# Side-chain substitutions in a minibinder against a Nocardia YbaB/EbfC protein

The target is a Nocardia protein of the YbaB/EbfC DNA-binding family. Its site combines an exposed β-strand edge with a neighboring, largely hydrophobic helical surface. The 70-residue minibinder pairs a strand with that edge and lays its second helix against the target's helices.

Target sequence: MVVDGVPVTVMIERPEVDRAGIAWRCRLRVVRGNGRLEQSQVVGGSAGAVLQQALDLAGERLGVSEEVLLGGADVGGILG

Starting binder sequence: DPEVEELLRRLAAGGWLAPPPLPGGPARPFFIYVKMPPDLSELTPDERRVFLRIARRQLESYQRYLRAQQ

All structures and binding outcomes here are predictions, with no affinity measurements behind them. Each mutant is compared with the current lead, the best design up to that point.

## 1. Val34 to leucine

Leucine in place of Val34, on the binder's strand, is predicted to weaken binding. Valine rests against target Ile12, whereas the mutant cannot be placed reliably on the target. Leucine is longer and less inclined to form a strand than β-branched valine, so it may fit poorly here. The starting design remains the current lead.

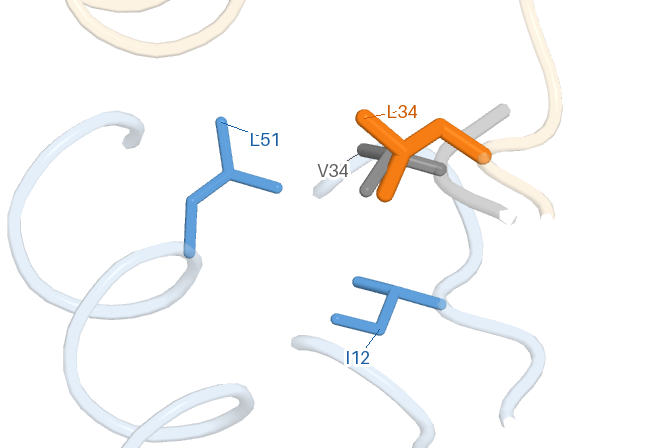
Leucine in place of Val34 near target Ile12 and Leu51, with the old side chain in gray, the new one in orange and target residues in blue. These views use one predicted model apiece and draw its polar contacts as dashes; only those that persist from model to model count as bonds in the text.

## 2. Arg28 to glutamate

Glutamate in place of Arg28 is disfavored by the calculation and is dropped. The arginine, in the loop before the binder's strand, only grazes target Pro7, Leu79 and Gly80, and the mutant has no dependable bound structure. Reversing the charge may be costly near the target's C-terminal carboxylate, but such light contacts do not settle the cause.

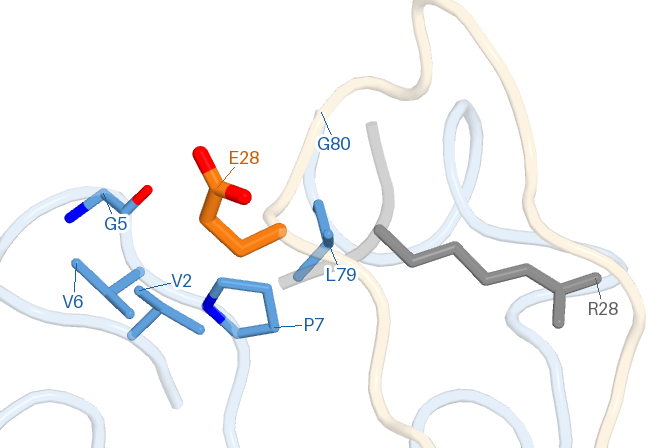
Glutamate in place of Arg28, with target residues including Pro7, Leu79 and Gly80.

## 3. Phe31 to glutamate

Glutamate in place of Phe31 is expected to help. This strand residue keeps its backbone hydrogen bonds to target Val8 and Val10 but no longer packs against target Pro7. The ring thus appears dispensable, and a polar side chain may better suit a partly exposed position. The mutant becomes the current lead.

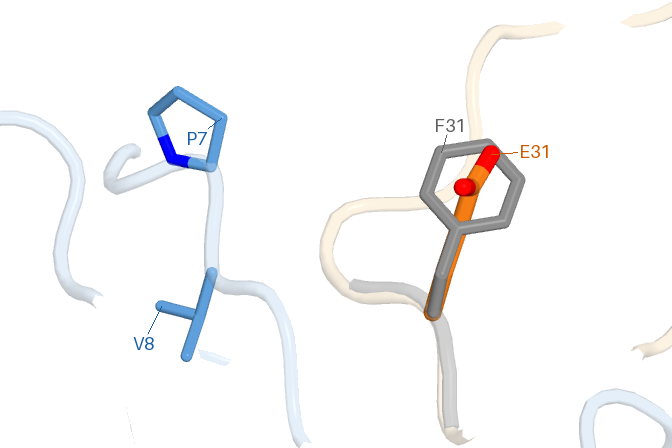
Glutamate in place of Phe31, beside target Pro7 and Val8.

## 4. Pro37 to arginine

With arginine in place of Pro37, the predicted effect is strongly negative. Proline lies against target Arg14 from the loop after the binder's strand, and no convincing complex emerges for the mutant. Arginine probably loosens the loop while bringing like charges together. Proline stays.

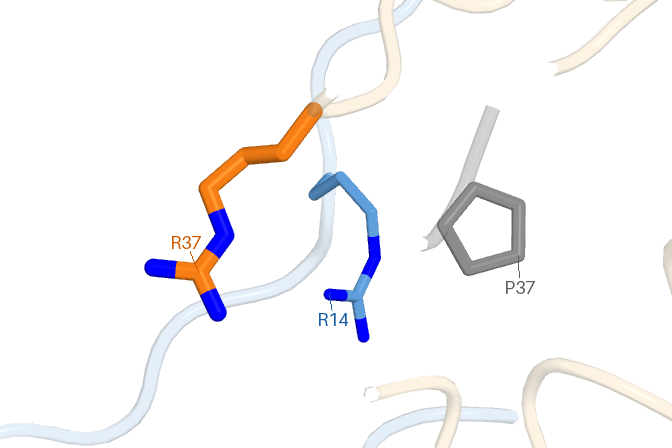
Arginine in place of Pro37 near target Arg14, with the mutant superimposed on the earlier design's pose.

## 5. Ile32 to valine

Valine in place of Ile32 is predicted to strengthen binding and is carried forward. Either side chain reaches from the strand to target Val10, Leu69 and Leu70, although binder Tyr33 loses contact with target Met11 in the mutant. Valine remains hydrophobic and β-branched with one carbon fewer, which may ease the fit between the target's strand and helix.

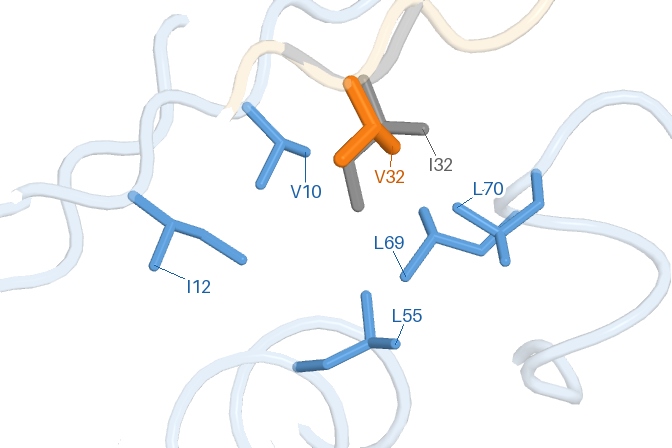
Valine in place of Ile32, among target Val10, Ile12, Leu55, Leu69 and Leu70.

## 6. Met36 to leucine

The calculation favors leucine in place of Met36. Methionine makes no persistent target contact from this loop, while leucine brushes target Arg14, and binder Tyr33 regains its packing against target Met11. The less flexible hydrophobic side chain may help indirectly by steadying the end of the strand. Leu36 joins Glu31 and Val32 in the current lead.

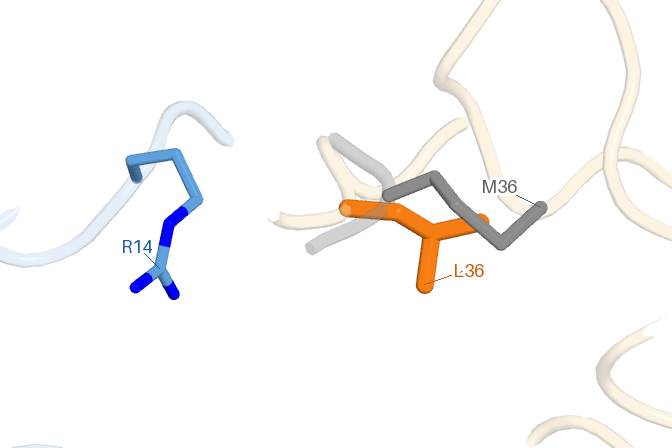
Leucine in place of Met36, near target Arg14.

## 7. Ala27 to serine

Serine in place of Ala27 is predicted to be harmless, but brings no gain. Alanine skims target Pro7 from the loop before the strand, and serine adds only a glancing contact with target Gly5. The hydroxyl seems to find no useful partner at this margin of the site, and alanine is retained.

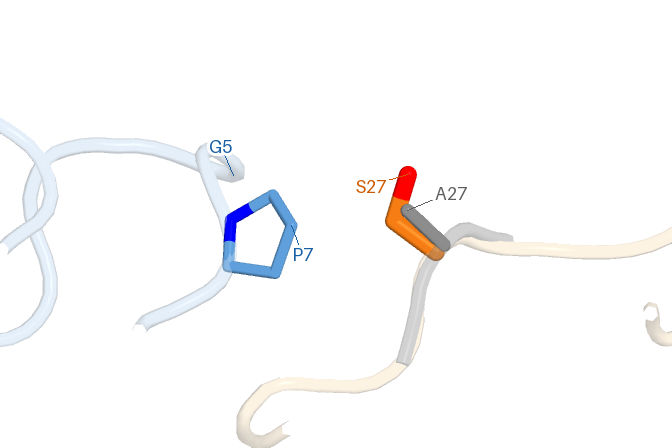
Serine in place of Ala27, near target Gly5 and Pro7.

## 8. Arg57 to tyrosine

Tyrosine in place of Arg57, in the binder's second helix, leaves predicted binding about the same. The ring preserves arginine's packing against target Leu70 and also reaches target Glu67. Meanwhile, binder Asp46 loses its packing and hydrogen bond with target Gly48, so gains and losses may cancel. The current lead keeps arginine.

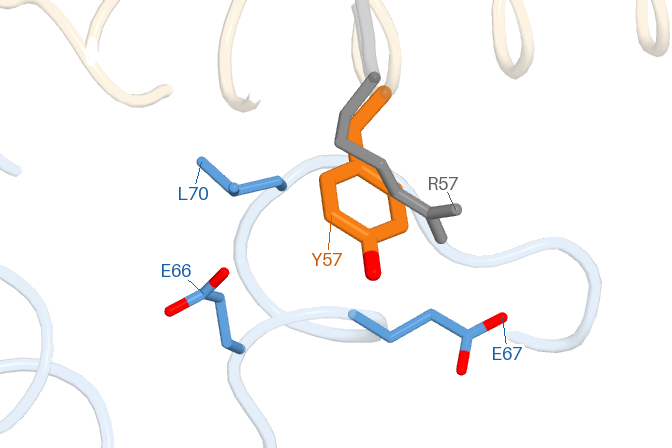
Tyrosine in place of Arg57, beside target Glu66, Glu67 and Leu70.

## 9. Glu31 to glutamine

For glutamine in place of Glu31, the predicted effect is neutral. Glutamate has packed against target Pro7 since Val32 was introduced, and glutamine reproduces this along with the backbone hydrogen bonds to target Val8 and Val10. The negative charge therefore seems unimportant at this strand position. Glu31 stays.

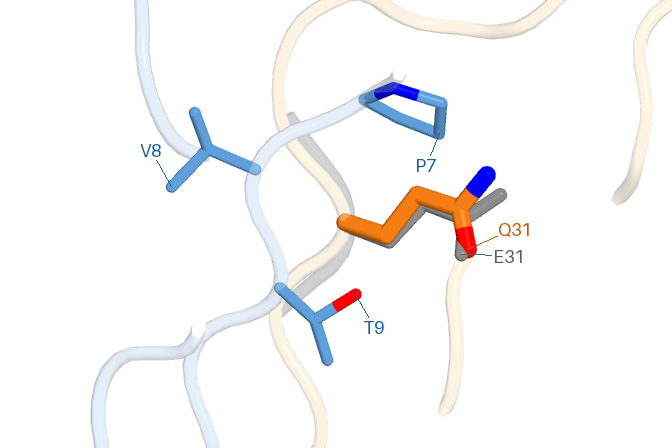
Glutamine in place of Glu31, alongside target Pro7, Val8 and Thr9.

## 10. Glu31 to glycine

Glycine in place of Glu31 is expected to hurt and is not adopted. Its backbone still pairs with target Val8 and Val10, but its packing against Pro7 disappears. Binder Pro29 also loses its hydrogen bond to target Val8, and binder Phe30 exchanges contacts with target Leu62 and Val64 for contacts with Met1 and Pro7. Farther away, binder Ser61 gains a hydrogen bond to the backbone of target Leu70. Glycine's flexibility plausibly lets the start of the strand slip out of its hydrophobic seat.

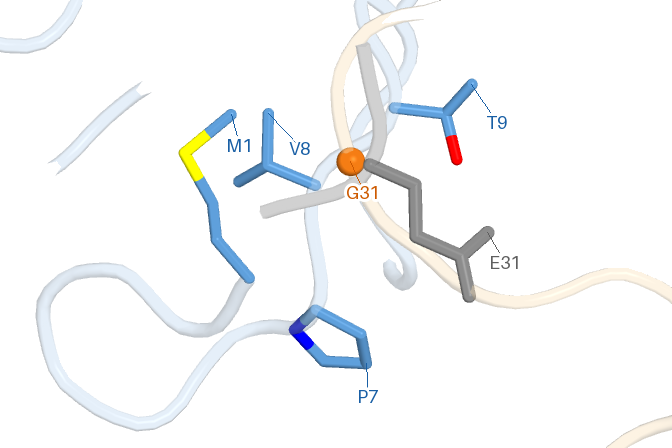
Glycine in place of Glu31, with target Met1, Pro7, Val8 and Thr9.

## 11. Arg64 to glycine

Glycine in place of Arg64, late in the second helix, is predicted to be harmful. A faint contact with target Gly72 vanishes, as does the packing of binder Tyr33 against target Met11, while binder Glu42 gains a backbone hydrogen bond to target Arg14. Since arginine contributes so little directly, glycine's tendency to destabilize helices is a likelier cause. Arg64 is kept.

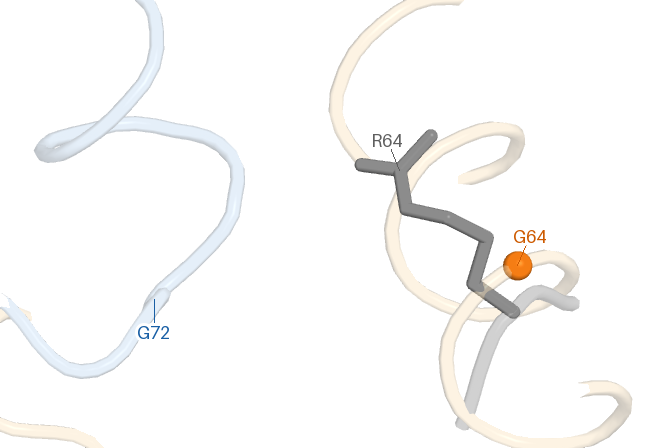
Glycine in place of Arg64, near target Gly72.

## 12. Arg53 to lysine

The calculation disfavors lysine in place of Arg53, so the current lead stands. From the second helix, either residue forms a hydrogen bond to target Gln52 and a salt bridge with target Glu66. The only contact lost is between binder Tyr33 and target Met11, a loss also seen in the favored Val32 mutant. The contacts thus explain little, though arginine's broad guanidinium group may span its partners with better geometry.

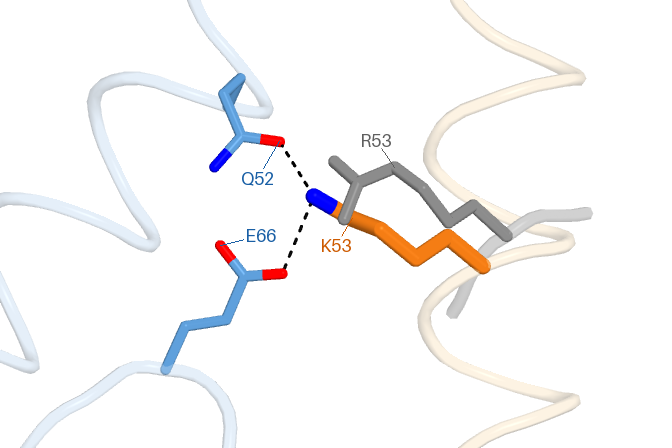
Lysine in place of Arg53, with target Gln52 and Glu66.

## 13. Arg57 to asparagine

Asparagine in place of Arg57 is predicted to weaken binding greatly and is discarded. It still meets target Leu70, while binder Tyr33 leaves target Met11 and the backbone of binder Glu42 gains a hydrogen bond to target Arg14. These shifts hardly account for so large a penalty. Because tyrosine is tolerated, the position may need a large side chain to cover Leu70, and asparagine is short, polar and a poor helix former.

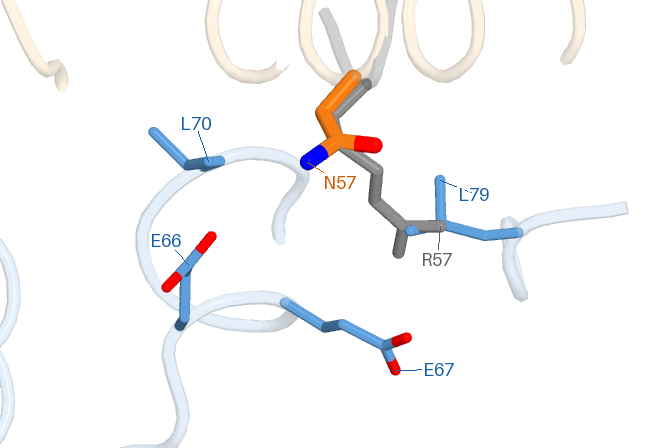
Asparagine in place of Arg57, near target Glu66, Glu67, Leu70 and Leu79.

## 14. Leu36 to glutamine

Glutamine in place of Leu36 is expected to hurt severely. Leucine has only marginal contact with target Arg14, yet without it the binder's placement becomes uncertain. Glutamine is close to methionine in size, so its polarity is the likelier problem, perhaps disrupting hydrophobic packing that organizes this binder loop. Leucine remains.

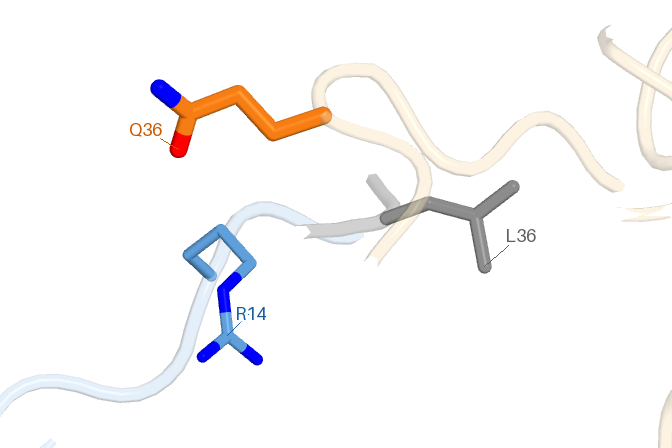
Glutamine in place of Leu36 near target Arg14, with the mutant overlaid on the earlier design's pose.

## 15. Phe51 to isoleucine

Isoleucine in place of Phe51, in the binder's second helix, is predicted to be helpful. Both side chains pack against the target's Leu51, so the contacts alone do not explain the gain. A smaller aliphatic group may settle against that leucine more easily than a rigid ring. This mutant becomes the current lead.

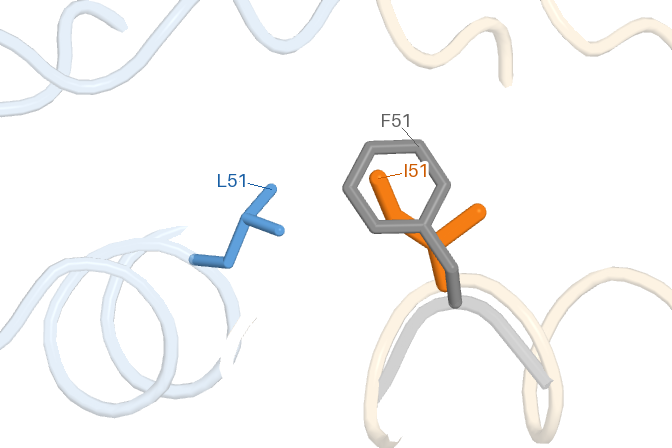
Isoleucine in place of binder Phe51, beside target Leu51.

## 16. Val50 to asparagine

Asparagine in place of Val50 is strongly disfavored by the calculation. Valine, in the second helix, sits against target Gly48 and Leu51, whereas asparagine holds no lasting contact. The binder shifts, and its Glu47 comes away from target Pro15. A polar amide probably cannot recover the cost of shedding water on this nonpolar patch. Valine is retained.

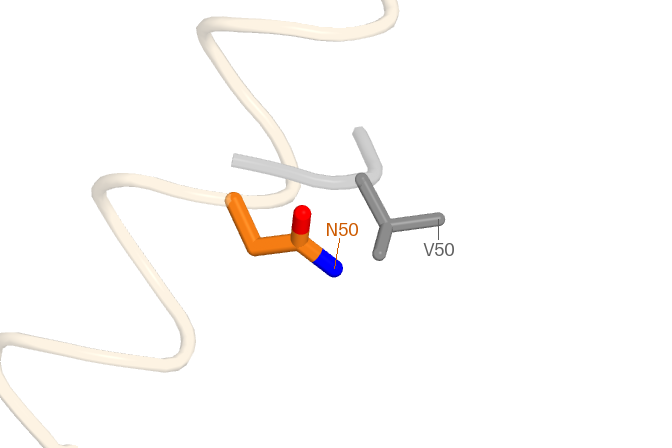
Asparagine in place of Val50, with the old binder superimposed on the new pose and no target residue close enough to draw.

## 17. Leu22 to asparagine

With asparagine in place of Leu22, the predicted effect is negative. Neither residue engages the target consistently from this loop, although binder Tyr33 again loses its packing against target Met11. The cause is unclear and may lie in the binder's own loop structure. The substitution is not carried forward.

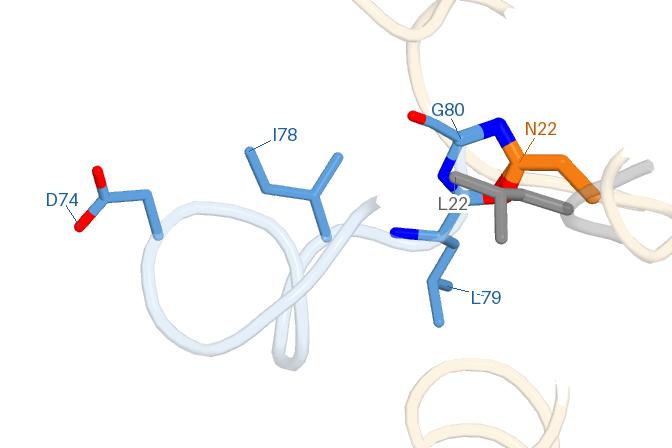
Asparagine in place of Leu22, with target Asp74, Ile78, Leu79 and Gly80.

## The resulting design and the target's preferences

The best design overall is mutant 15, which has glutamate in place of Phe31, valine in place of Ile32, leucine in place of Met36 and isoleucine in place of Phe51. Its predicted binding is far better than that of the starting design, and its interface is modelled with confidence.

Final binder sequence: DPEVEELLRRLAAGGWLAPPPLPGGPARPFEVYVKLPPDLSELTPDERRVILRIARRQLESYQRYLRAQQ

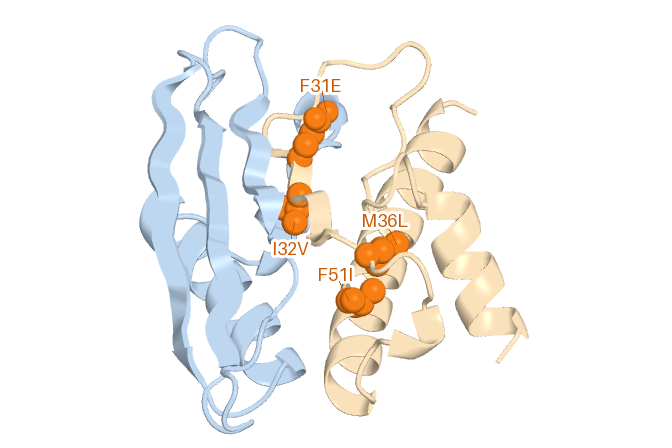
The whole final complex, with the target in pale blue, the binder in pale orange and side chains that differ from the start as orange spheres.

The predictions favor a binder whose backbone pairs with target Val8, Val10 and Ile12 through positions 29, 31, 33 and 35. Along this strand, binder Phe30 and Val32 supply hydrophobic packing around target Val8, Val10 and Leu69, and Tyr33 covers target Thr9 and Met11. Valine is preferred to isoleucine at position 32 and to leucine at 34, although Val34 is not among the final design's main contacts. Position 31 does best with glutamate or glutamine. The following loop fares best with leucine at 36 and proline at 37, beside target Arg14.

On the binder's helix, the calculation favors compact hydrophobic side chains at 50 and 51 against target Leu51, with binder Ile54 covering target Leu55 and Leu70. Polar contacts border this patch: in the final model, binder Asp46 hydrogen-bonds to target Ser46, binder Glu47 pairs with target Arg14, and binder Arg53 and Arg57 form salt bridges with target Glu66. Arginine is preferred to lysine at 53, while 57 accepts a large residue, either arginine or tyrosine.

The predictions argue most strongly against glutamine at binder position 36, arginine at 37 and asparagine at 50 or 57. They also disfavor glycine at 31 or 64, glutamate at 28 and asparagine at 22, which suggests that even residues with little or no target contact can be worth preserving.